Editing a nanobody against a Saccharothrix DivIVA domain-containing protein

A glutamate projects from a helix of the target, a DivIVA domain-containing protein from Saccharothrix, placing a negative charge among leucine, alanine and valine side chains. The nanobody described here is modelled across this helix, a second helix and nearby loops. Nothing was measured: all structures and effects on binding are computed predictions.

Target sequence: MSFTSHAGKVRDPTLPHAHRVSALKSCVQLYHPLGFQETLEFLRTTAGRFERDENALLAALEVLEQSRAAWQAAVAEYAERRRAEKRAGSRVPREPNPYRPTRWYG

Starting nanobody: QVKLEESGGGLVQAGGSLRLSCAASERISGNYAMAWFRQAPGAEREFVAVIFWRTGRTYYADSVKGRFTISRDNAKVTVYLQMNNLKREDTAVYFCAVLVFSPGGYYGEIYRYWGQGTQVTVSS

Predicted structure:
């Protein structure tokens, strides 16, 4: 199941809260910039106790989504630069691929 | 380095109102969120409210929902917390935070910066 499908479950108020929390953990399994446990702990300290609080849960998901969106935008921008470089005849990338591990700071 | 400065704290009677402000020292490029946290003596720092800049979405801790409103100045990196119907349990140091969502290598990066805090004291 995709990240977006799990995120849809997090936002589904017809599901039991525990199932929505499980879906957030599944989102983190698919996107965990600090590692699984550390990403979950960062979300808890940033958005609060999402295991008990619906708004904390939704805020935690949005923090995770904004981080993922920033990464996806960087990947897309790099792909566009590579296409332009190839159209101009360059076989070697001018900049390295941005697919290196990073860490959240704070 | 983003520096945050909170203001607007003080002493207020229960049932009263206060408005907190938090301004960043510089403009932030890209996507970010601004949030309020609070810490009572002997307690852990707890989430109060957040506003996500790109979407305008807001989220509130259950304990403040309906009483507190987070808002922003669209022209600058400034967030407000309007606190109405204050209760003794709202007494805490209130901290502003900013989360900056930057592109990074394998994953996106999040930078979190804290303000120094402003004291809110609710008396009966």

Residues are numbered sequentially along each chain, not by an antibody scheme. At the start, the binder's CDR2 residues F52, T55, R57 and Y59 surround that glutamate, target E62. Framework residues F37 and F47 rest on target T46 and A47, while CDR3 spreads from target F42 across V63, S67 and W71 to the loop around Y99. Each round edits the working design, meaning the best so far.

Round 1 makes G104S and G108A in CDR3, and the variant is predicted to be about as effective a binder as the starting design. S104 gains a backbone hydrogen bond to target W71. A108 keeps the backbone bond to target Y31, adds one to S67, and touches S67 and W71. These added contacts bring no evident benefit, and neither edit is kept.

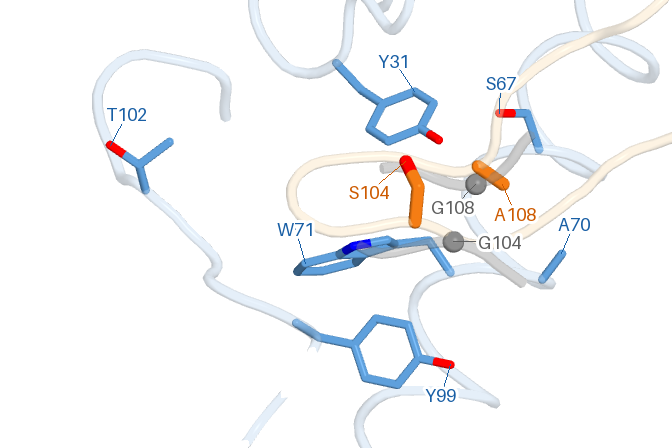
G108A and G104S near target Y31, S67 and W71, with old side chains in gray, new ones in orange and target residues in blue. Only one of the repeated predictions is pictured each time, with dashes for its possible hydrogen bonds; the description keeps to bonds found in a majority of the models.

In round 2, the combination of Y59L and Y107W hurts predicted binding badly. Binder Y59 had lain against target L58, A59 and E62 and hydrogen-bonded to E62, which a leucine side chain cannot do. Y107, in CDR3, had rested on target Y31, H32 and P33. The variant has no reliable placement, so the damage cannot be traced to either edit.

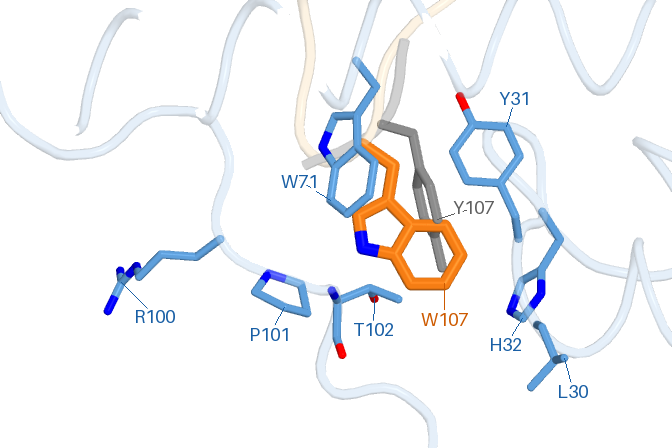
Y107W with target Y31, H32, W71 and P101.

In round 3, F52E and G105V appear to leave the modelled nanobody far worse at binding, with no dependable pose. Binder F52 had covered target E62, V63 and Q66, and G105 had shared a backbone hydrogen bond with target P98. A new glutamate beside target E62 could cause repulsion, though this pair does not isolate that effect.

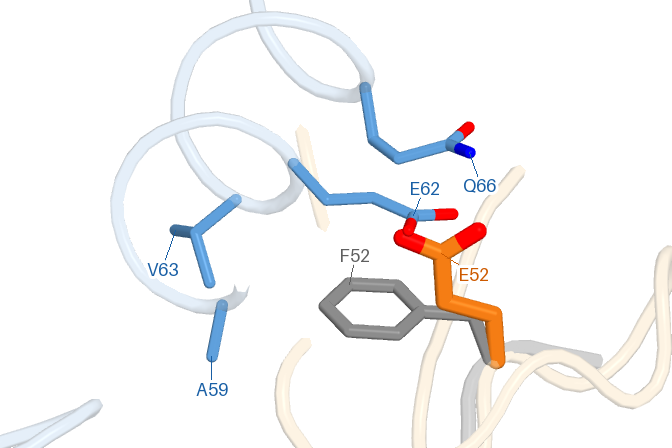
F52E laid onto the earlier pose, beside target E62, V63 and Q66.

Round 4 tries G105I alone, and its effect on predicted binding is to improve it. This CDR3 position trades its backbone bond with target P98 for contact with target R100, whose long side chain may offer isoleucine some nonpolar surface. The result also makes the similar valine a less likely culprit in round 3. G105I enters the working design.

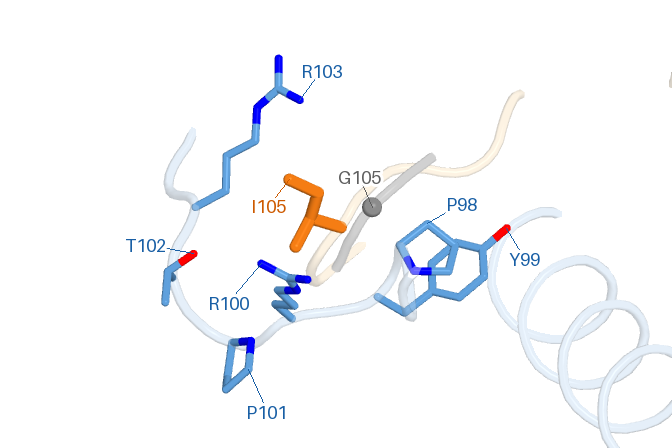
G105I beside the target stretch from P98 to R103.

In round 5, Y107R and G108Y, placed in the working design, seem strongly unfavorable to computed binding. Binder Y107 had contacted target Y31, H32 and P33, with a hydrogen bond to H32, whereas arginine finds no stable partner. Y108 gives up the backbone bond to target Y31 and reaches A70, W71, P101 and T102 instead. The new contacts apparently fail to repay the losses, and both edits are dropped.

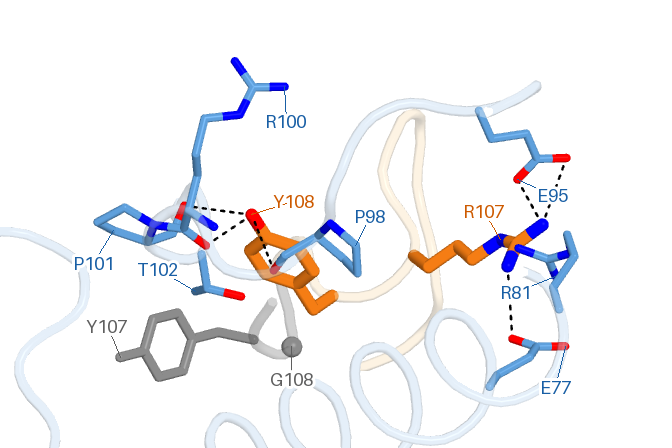
G108Y and Y107R near target R100, P101 and T102, with the old binder laid onto the new pose.

Round 6 makes Y59H, giving a much weaker predicted binder than the working design. Histidine at this CDR2 position still touches target L58 and A59 and hydrogen-bonds to E62, but no longer lies against that glutamate. This suggests that the size and reach of tyrosine matter beyond simply supplying a hydrogen bond. Y59 stays.

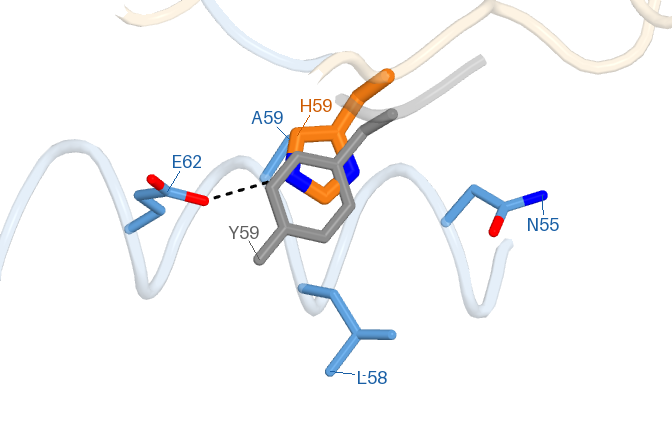
Y59H with target N55, L58, A59 and E62.

In round 7, the paired change of I105G and R112I hurts predicted binding. Glycine loses the contact with target R100. Binder I112 still touches target F42 and lies against T46, but lacks arginine's hydrogen bonds to T45 and T46. Undoing round 4 could explain the decline by itself, so the value of those bonds remains uncertain. Neither edit is kept.

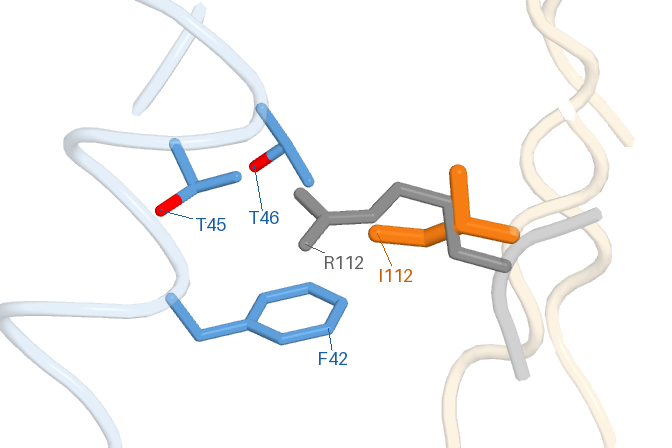
R112I with target F42, T45 and T46.

In round 8, E109F appears to leave the modelled nanobody better at binding. The CDR3 glutamate had only grazed the target. Phenylalanine settles against target A70, W71, A74 and Y99, with a backbone hydrogen bond to S67, and this patch of methyl groups and rings plausibly suits an aromatic side chain better than a charge. Binder I110 also gains contact with target L34, while binder Y106 and Y107 lose target P101 and Y31, respectively. E109F is carried forward.

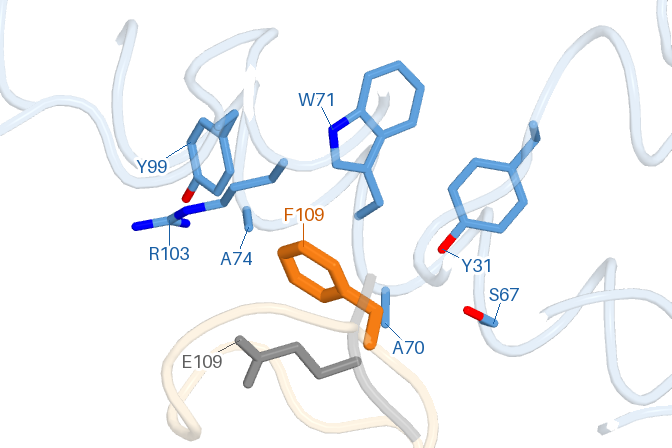
E109F among target S67, A70, W71, A74 and Y99.

Round 9 pairs N31L with R57N, and the effect on predicted binding is to reduce it sharply. Binder N31, in CDR1, had hydrogen-bonded to target Q66, and binder R57 had formed a salt bridge with target E62. The edits remove the polar group from the first and the charge from the second. With no trustworthy pose, their shares of the loss are unclear, and the working design stands.

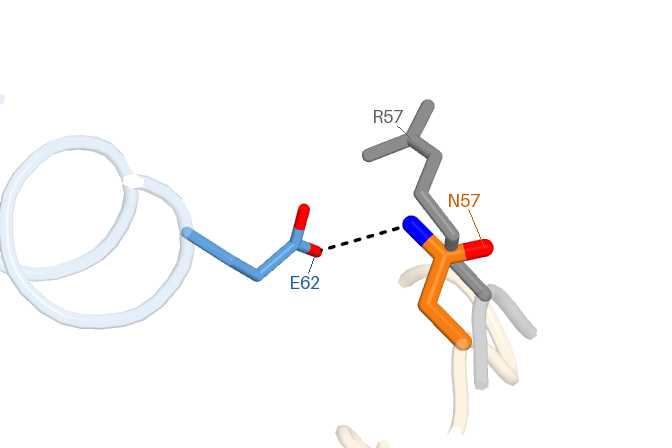
R57N beside target E62.

In round 10, R57N and S102G seem favorable to computed binding. Binder N57 stays against target E62, replacing the salt bridge with a hydrogen bond. In CDR3, S102 had no lasting contact and G102 only brushes target A70, while binder L99 and I110 lose touch with target V63. The contacts do not explain the gain, but the salt bridge is evidently dispensable here, which casts suspicion on N31L in round 9. Both edits join the working design.

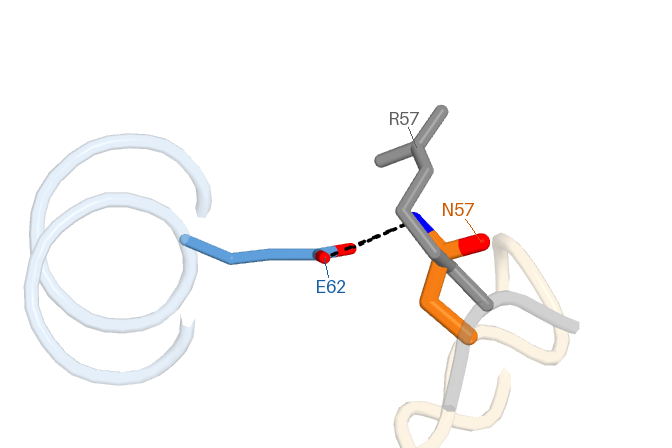
R57N with target E62.

Round 11 makes F101L, and the variant is expected to be a much weaker binder. The CDR3 phenylalanine spans target V63, Q66 and S67, whereas leucine reaches Q66 and S67 but misses V63. Both side chains are hydrophobic, so the ring's breadth is probably what counts. New contacts from binder N31 and P103 do not compensate, and F101 stays.

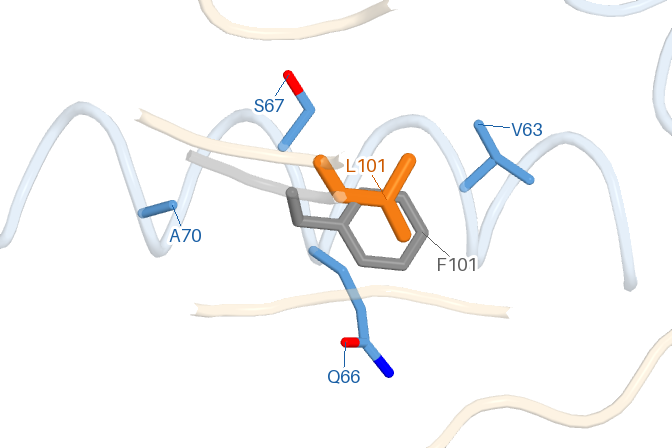
F101L with target V63, Q66, S67 and A70.

In round 12, the combination of N31R and G108H helps predicted binding. By this stage, binder N31 and G108 make only marginal contact. R31 hydrogen-bonds to target Q66 and extends along Q66, A69 and A70, while H108 meets target L34. Each longer side chain may bridge a gap, though neither can be credited separately. Both are carried forward.

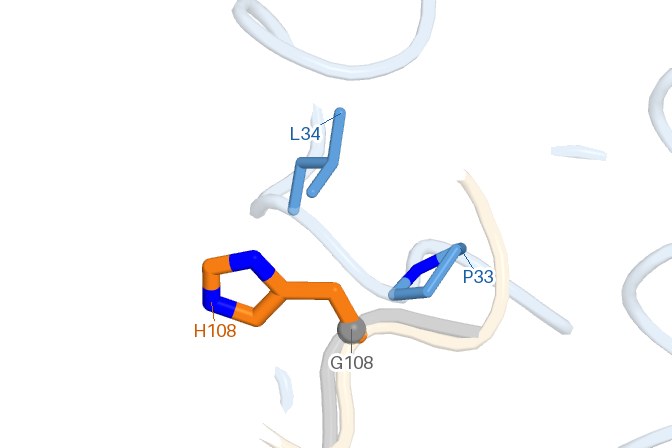
G108H beside target P33 and L34.

In round 13, F101R and H108G appear to leave the modelled nanobody far worse at binding, and it cannot be placed reliably. The edits put a charge where the ring covered target V63, Q66 and S67, and remove the side chain touching target L34. The result fits the sensitivity of binder position 101 in round 11, although H108G may contribute. Both are discarded.

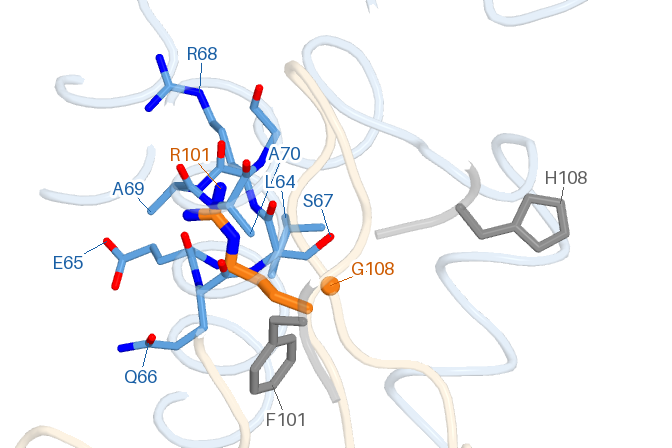
H108G and F101R laid onto the earlier pose, along target L64 to W71.

Round 14 tries F109G with I110V, and the effect on predicted binding is a large reduction. Binder F109 had occupied the patch around target W71, and I110 had touched target L34, F42, V63 and S67. The smaller replacements merely skim target A70. The pose shifts, and binder R31, F37 and F47 lose contacts too, suggesting that this hydrophobic pair helps seat the whole nanobody. The working design is unchanged.

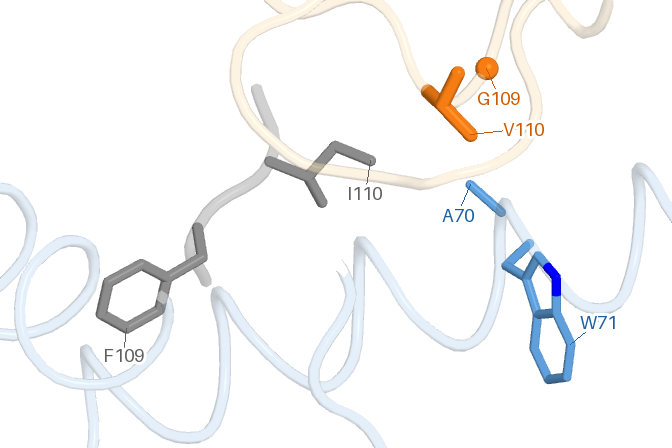
F109G and I110V near target A70 and W71, with the old binder laid onto the new pose.

In round 15, F52Q seems strongly unfavorable to computed binding and yields no credible pose. The CDR2 ring that lay over target E62, V63 and Q66 becomes a flexible polar chain. Since even neutral glutamine fails, loss of the ring could also account for round 3 without any charge repulsion. F52 stays.

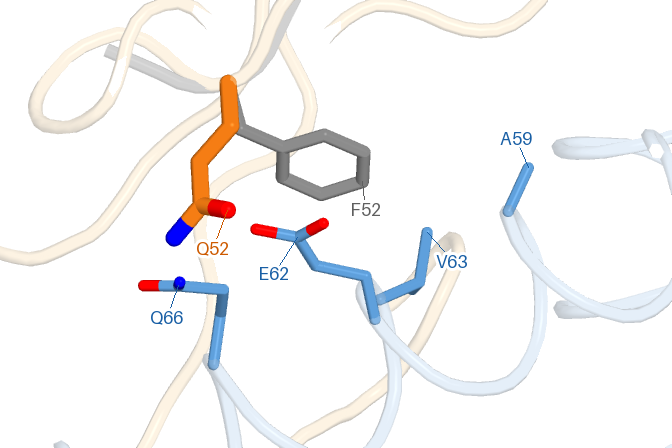
F52Q laid onto the earlier pose, beside target A59, E62, V63 and Q66.

Round 16 makes R31T and F109E, giving a much weaker predicted binder whose placement is uncertain. Threonine lacks arginine's reach along target Q66, A69 and A70, and glutamate returns a charge to the patch around target W71. Round 8 points to F109E as a contributor, but the part played by R31T is unresolved. Neither is kept.

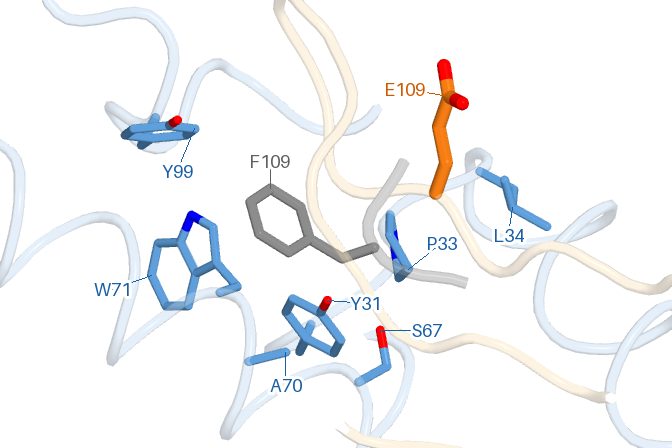
F109E laid onto the earlier pose, near target S67, A70, W71 and Y99.

The best design overall is the one from round 12, carrying N31R, R57N, S102G, G105I, G108H and E109F. It is predicted to bind far better than the starting nanobody, and its interface is modelled with confidence.

Final nanobody: QVKLEESGGGLVQAGGSLRLSCAASERISGRYAMAWFRQAPGAEREFVAVIFWRTGNTYYADSVKGRFTISRDNAKVTVYLQMNNLKREDTAVYFCAVLVFGPGIYYHFIYRYWGQGTQVTVSS

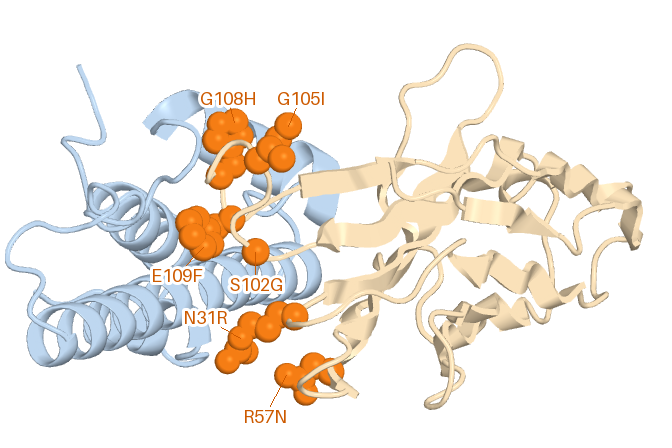
The final complex, with the target in pale blue, the binder in pale orange and side chains that differ from the start as orange spheres.

The predictions favor a binder that lays aromatic side chains along the target helix from L58 to A74. Binder Y59 covers target L58, A59 and E62, binder F52 and F101 cover the surface around target V63 and Q66, and binder F109 meets target A70, W71, A74 and nearby Y99. Each preference is supported by a single-edit comparison. So is isoleucine over glycine at binder position 105, although it has no clear target contact in the final model.

Around these rings, the favored design offers neutral hydrogen-bonding groups to target E62 from T55 and N57, a long polar side chain to target Q66 from R31, and a histidine to target L34 from position 108. Binder I110 supplies hydrophobic bulk, and R112 hydrogen-bonds to target T45 and T46. These features rest on paired edits or contacts alone and are less certain. The predictions disfavor replacing the rings with smaller or more polar side chains, even by edits as mild as Y59H or F101L, as well as placing glutamate at binder position 109 or trimming positions 109 and 110 together.